# Editing an antibody Fv against a bacterial DinB family protein

The target is a bacterial protein of the DinB family. The site is a mostly helical surface where charged side chains mingle with hydrophobic ones.

Target sequence: MDLSWVVARLEVNAGIVQALCAGVDHSQAIWRPGPGRWSILEVVNHMVDEEIRDFRRRIEITLRDPGEAWPPIDPERWAVDEAYNERSLGTSVSQFLHEREASIAWLGGLRAAVWDRAHEHPRMGTIRAGDLLSSWVAHDFIHIRQINRLHREYLVEAVLPEYSSDYAGKW

Starting Fv: VH: EVQLQQSGPELVQPGASVKISCKTSGYSFTFYFFHWVKQSHGKSLEWIGGIFLYYGSTSYKQSFKDKATLTVDKSSSTAYMELNSLTSEDSAVYYCATLILRYWGQGTLVTVSA VL: DILLTQSPAILSVSPGERVSFSCRASQSIGMYLHWFQQRINGSPRLLIEYATFLASGIPSRFSGSGSGTDFTLTINSVESEDIADYYCQQLVSFRLTFGSGTKLEIK

Backbone model:
């Protein structure tokens, strides 16, 4: 396990999320491209709650007592029940950065951890603590891509709908 | 292992200024988030403001906006709060805190003698 | 600003008793409520983060419950070392606020 690489990547990714949200006003932040699609604001708040309720929790449990049941997660219901799209983007980005710093500090204390310890999930099978850690980094990339796509969709559909962006090439 | 060490007690005259330091150790933060909190004797905790160096912003409670100035020296991992135009109402213990208030300094007693 | 109302102001209990602390928010704050302990002459200490999660190093006799506007901190069997002031705090925005506190006394 190259924990130092993972910690460094998680740190840089937080800065990328902040940069992708820079200059986004409230109208853009809450804009949904269509039914069942999240706004930038919803994606950022999803990342906050995944940090708190998923990755940190499930890794901690799997390292400490792999036989202990994981807390349930329901990201789609959280977005609705917690009213993500009624929040402030600036506050939400700040909460994400605060939570990521806490995650990095916590991970920094895990250098003696046994990352091969595994939880046996009734539907997903064997999941190691290291698999959760890898998935945490991958989850950043998934949502960085998603925010970047939302910026493009906003440009094309809301800001300059009368103009083509095809000169930039294929998305 | 994260520790916040604050500067020592201050006894000052009305109208003076003080600058309180808060040095972090045990972890090197990329995102220097610090909050400052006032506690007058026998009273509750009162948020003064916060500084987020990476985001390039500070935030103050309205009542402290002209009283307190927050800064960070990233090279020394030290946060500062300057209190100006001190009055007896400013006599209190002042705390710094970081990582979503998980770690707190030991507090700095400021006494403004009449 | 979000007002946090703590009650009662003072709890006086015997060792081993179960005790509960109440915090009510002036508007919904979801799960974004932290609980702190402050012993005499000490700094605040995080007990419960996000309403229900026990902070690192905190004894399992402490627990948190609630969401939205009504929150409870519970000590299931009070020990003498638990003599302290207890504060709730919200983190919905950069404009943090604290409750007025509840003092725990041991008879």

All structures and binding effects here are computed estimates, with no experimental test behind them. Binder residues carry H: (heavy) or L: (light), while target residues have no prefix. Numbering runs sequentially along each chain. "The template" means the best design so far, initially the starting Fv.

## Trial 1: L:F53->D

Relative to the template, L:F53->D makes the predicted interaction weaker. The CDR-L2 phenylalanine rests against I52 and R57. Aspartate could complement the arginine but offers little to the isoleucine, and the variant has no reliable pose to show how that trade plays out.

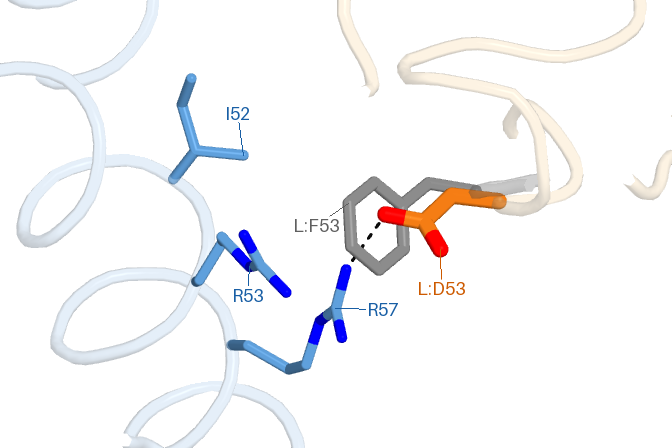
L:F53->D near I52, R53 and R57, with the old side chain gray, the new one orange and target residues blue. In every panel, a dashed line is a polar contact in that particular model; a bond that most other predictions lack is treated as absent in the text.

## Trial 2: H:F31->D and H:L99->F

The expected effect of H:F31->D with H:L99->F on affinity is detrimental. In the template, H:F31 in CDR-H1 lies against L97 and E101, and H:L99 in CDR-H3 meets E101 and A105. Aspartate may be repelled by E101, or phenylalanine may be too bulky. The pose is uncertain, and neither edit can be blamed separately.

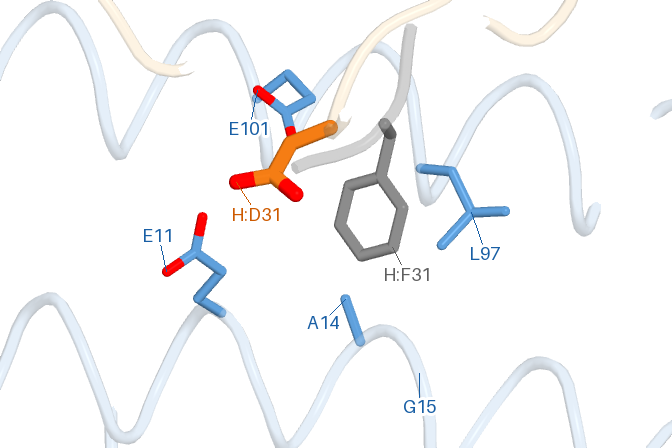
H:F31->D, overlaid on the template's pose, with E11, A14, G15, L97 and E101.

## Trial 3: H:Y55->V

In the H:Y55->V variant, predicted recognition is poorer than in the template. This CDR-H2 tyrosine leans on Q18. Valine may be too short to replace it, though no dependable pose confirms that.

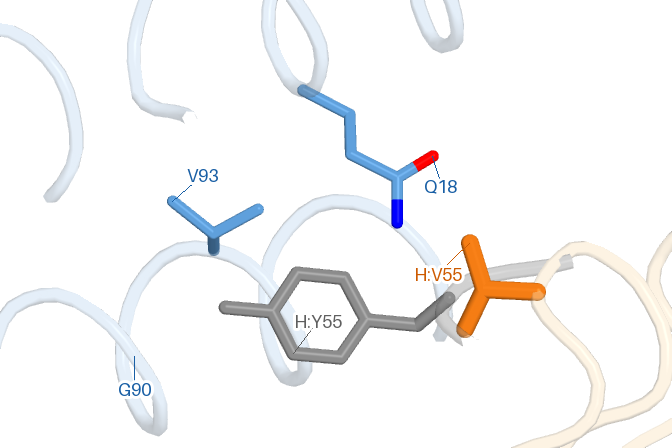
H:Y55->V with Q18, G90 and V93.

## Trial 4: H:L99->I and L:F53->D

The modeled effect of H:L99->I with L:F53->D on binding is strongly positive, and this variant becomes the template. H:I99 keeps leucine's contacts with E101 and A105, adds A102, and makes a backbone hydrogen bond to E101. L:D53 exchanges packing against I52 and R57 for a salt bridge to R57.

CDR-H1 contacts shift too: H:F29 gains V7 and I104, and H:F31 gains R100, while H:Y27 loses I104 and H:T30 loses E11.

Since L:F53->D alone fares worse, isoleucine makes the difference in that background, perhaps because its branching seats the loop better against the helix. It is never tried alone, so the aspartate's share remains unknown.

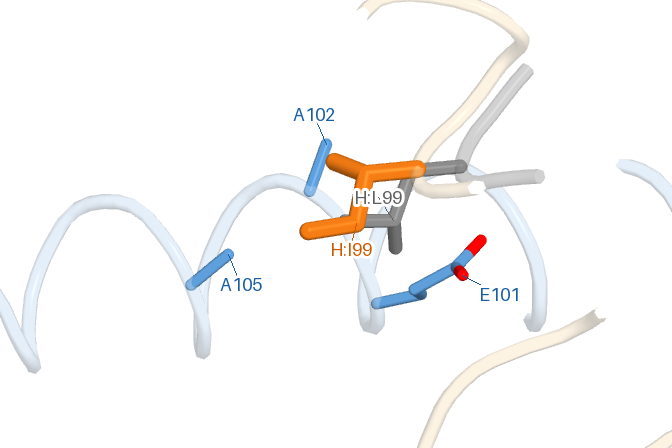
H:L99->I with E101, A102 and A105.

## Trial 5: H:F52->Y

For the H:F52->Y variant, predicted binding strength shrinks sharply. This CDR-H2 phenylalanine has no consistent target contact, and the variant cannot be placed confidently. The contacts leave the cost of one added hydroxyl unexplained.

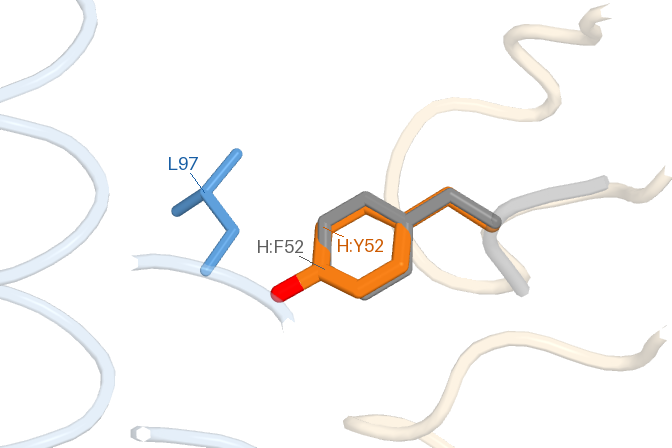
H:F52->Y, superimposed on the template's pose, near L97.

## Trial 6: H:F33->L and L:Y50->L

Relative to the template, H:F33->L with L:Y50->L makes the computed interaction much weaker. H:F33 in CDR-H1 covers L97, H98 and E101, and its backbone hydrogen-bonds to E101. L:Y50 in CDR-L2 sits against I52 and E99 and hydrogen-bonds to R56 and E99.

Leucine supplies neither a flat ring nor a hydroxyl. Either replacement could be responsible, and no trustworthy pose emerges.

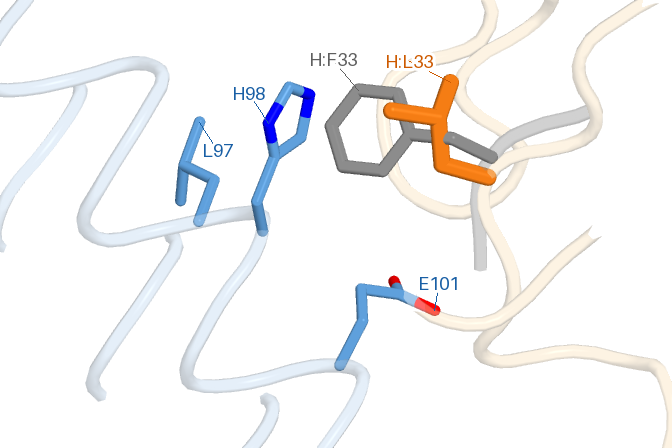
H:F33->L with L97, H98 and E101.

## Trial 7: H:F33->T

The expected effect of H:F33->T on affinity is strongly detrimental. Threonine preserves the backbone bond to E101 and adds a side-chain hydrogen bond to it, but the ring's packing disappears. H:H35 also loses its bond to H98, and H:I99 its packing against E101, while H:Y55 gains a bond to the G15 backbone. The new polar contacts apparently cannot replace the lost surface.

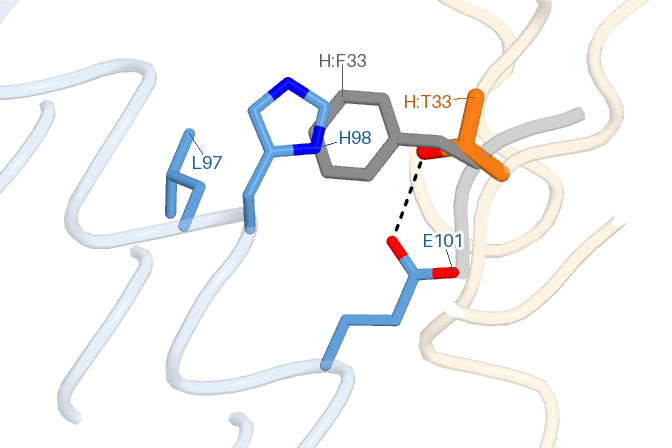
H:F33->T beside L97, H98 and E101.

## Trial 8: H:Y27->M

In the H:Y27->M variant, predicted recognition improves over the template, so the edit is carried forward. The CDR-H1 tyrosine touches A105 and hydrogen-bonds to its backbone, whereas methionine makes no lasting target contact. The contacts do not explain the gain, but they suggest that this bond is dispensable.

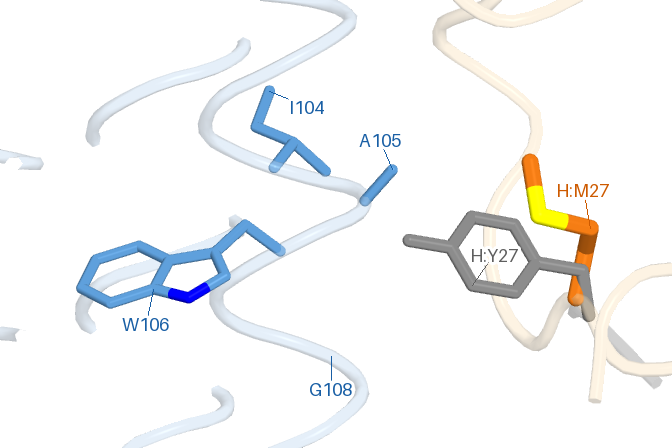
H:Y27->M near I104, A105, W106 and G108.

## Trial 9: H:Y55->Q

The modeled effect of H:Y55->Q on binding is negative. Tyrosine now only grazes G15 and Q18, while glutamine hydrogen-bonds to Q18. Elsewhere, H:F31 gains L97, H:I100 gains E99, and H:T98 bonds to E101. These additions do not account for the decline, and the template stands.

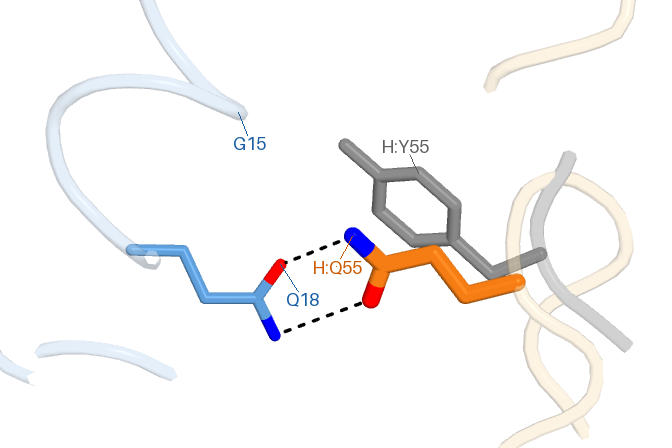
H:Y55->Q with G15 and Q18.

## Trial 10: H:F33->M

For the H:F33->M variant, expected binding strength falls steeply. The backbone bond to E101 survives and L:F94 picks up S94, but methionine does not reproduce the packing against L97, H98 and E101. Taken with threonine and the paired leucine edit, this suggests that the position needs a broad ring, and that hydrophobicity alone is insufficient.

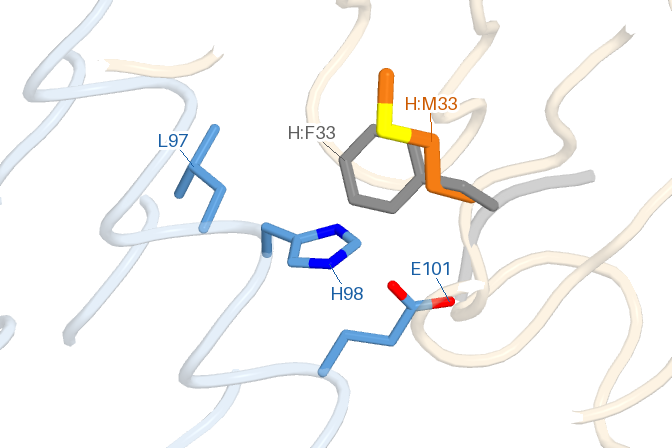
H:F33->M with L97, H98 and E101.

## Trial 11: H:Y55->I

Relative to the template, H:Y55->I makes the predicted interaction far weaker. Isoleucine only brushes Q18 and gives up tyrosine's faint contact with G15. H:T30 bonds to E11, H:T98 bonds to E101, and H:I100 gains E99, but H:F33 loses L97 and E101.

That last change may explain the size of the drop. With valine, glutamine and isoleucine all faring worse, tyrosine may help indirectly by supporting the neighboring loops.

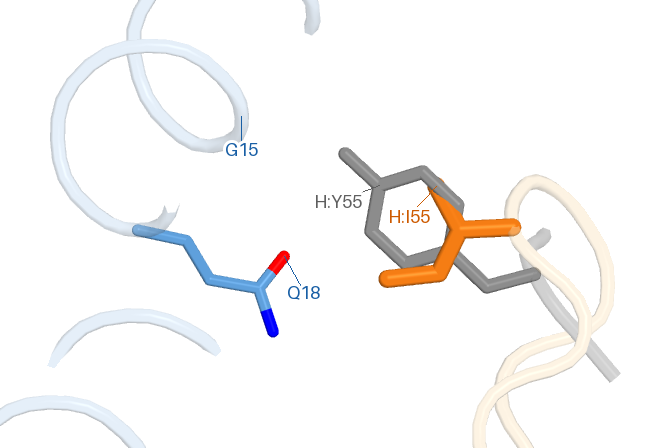
H:Y55->I beside G15 and Q18.

## Trial 12: H:H35->I and L:Y50->D

The computed effect of H:H35->I with L:Y50->D on affinity is severely detrimental. H:H35 in CDR-H1 hydrogen-bonds to H98, which an isoleucine side chain cannot do. L:Y50 engages I52, R56 and E99, and aspartate would remove its ring while placing negative charge near E99. The pose is unreliable, and the two effects cannot be separated.

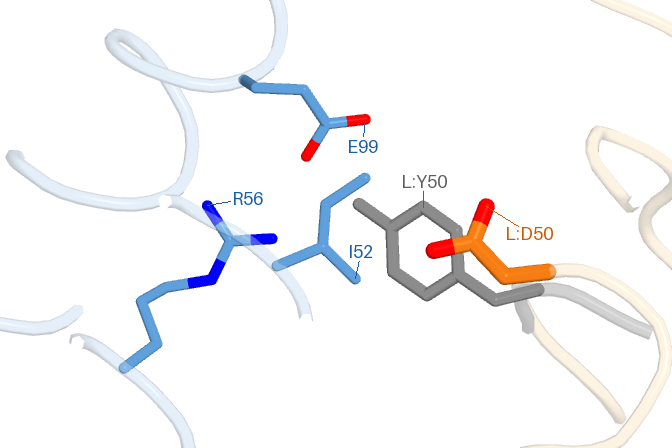
L:Y50->D, overlaid on the template's pose, with I52, R56 and E99.

## Trial 13: L:S93->G

In the L:S93->G variant, modeled recognition is better than in the template, and the edit is kept. The CDR-L3 serine touches T91, whereas glycine makes backbone hydrogen bonds to Q95 and H98. Having no side chain probably lets the loop turn its backbone toward the helix. H:F31 also gains L97, and H:I100 trades A102 for E99.

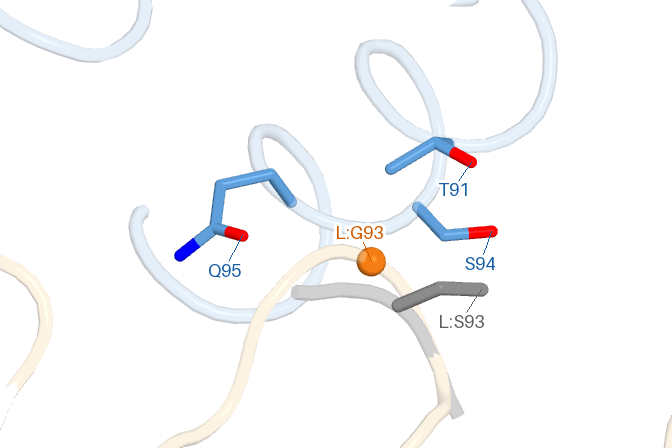
L:S93->G with T91, S94 and Q95.

## Trial 14: L:M31->K

The predicted effect of L:M31->K on binding is strongly negative. The CDR-L1 methionine nestles against I52 and R53, while lysine only skims R53. L:G93 also loses its bond to H98, although H:I100 regains A102. Lost hydrophobic contact and a positive charge beside arginine are plausible causes.

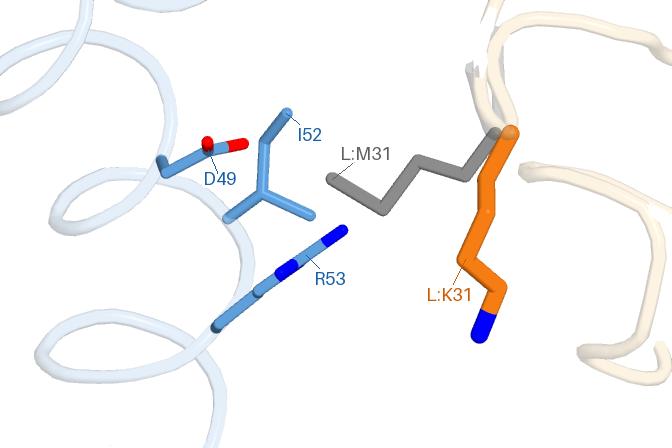
L:M31->K with D49, I52 and R53.

## The resulting design

The best design comes from trial 13 and carries H:Y27->M, H:L99->I, L:F53->D and L:S93->G. It is predicted to bind far better than the starting Fv, with a confidently modeled interface.

Final Fv: VH: EVQLQQSGPELVQPGASVKISCKTSGMSFTFYFFHWVKQSHGKSLEWIGGIFLYYGSTSYKQSFKDKATLTVDKSSSTAYMELNSLTSEDSAVYYCATIILRYWGQGTLVTVSA VL: DILLTQSPAILSVSPGERVSFSCRASQSIGMYLHWFQQRINGSPRLLIEYATDLASGIPSRFSGSGSGTDFTLTINSVESEDIADYYCQQLVGFRLTFGSGTKLEIK

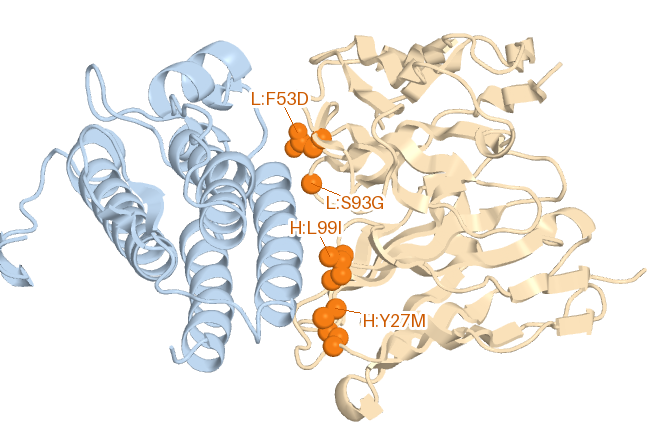
The final complex, with the target pale blue, the binder pale orange and side chains that differ from the start as orange spheres.

## What this target wants from a binder

The predictions favor close packing along the helix bearing L97, H98 and E101. Phenylalanine at H:33 has the clearest support, alongside H:F31 and an isoleucine at H:99 reaching A102 and A105. Hydrogen bonds complete this patch, from H:H35 to H98 and from the backbone of a glycine at L:93 to Q95 and H98.

Around I52, the models favor uncharged, hydrophobic L:M31. They also retain L:Y50, with its ring and bonds to R56 and E99, although it is only changed in paired edits. Aspartate at L:53 pairs with R57, but appears in an improved design only with H:I99.

Away from the main contacts, the predictions prefer H:M27, H:F52 and H:Y55, for less certain reasons. They argue against removing the ring at H:33 or H:55, adding a hydroxyl at H:52, or putting lysine beside R53. An extra hydrogen bond alone is a poor guide to predicted binding here.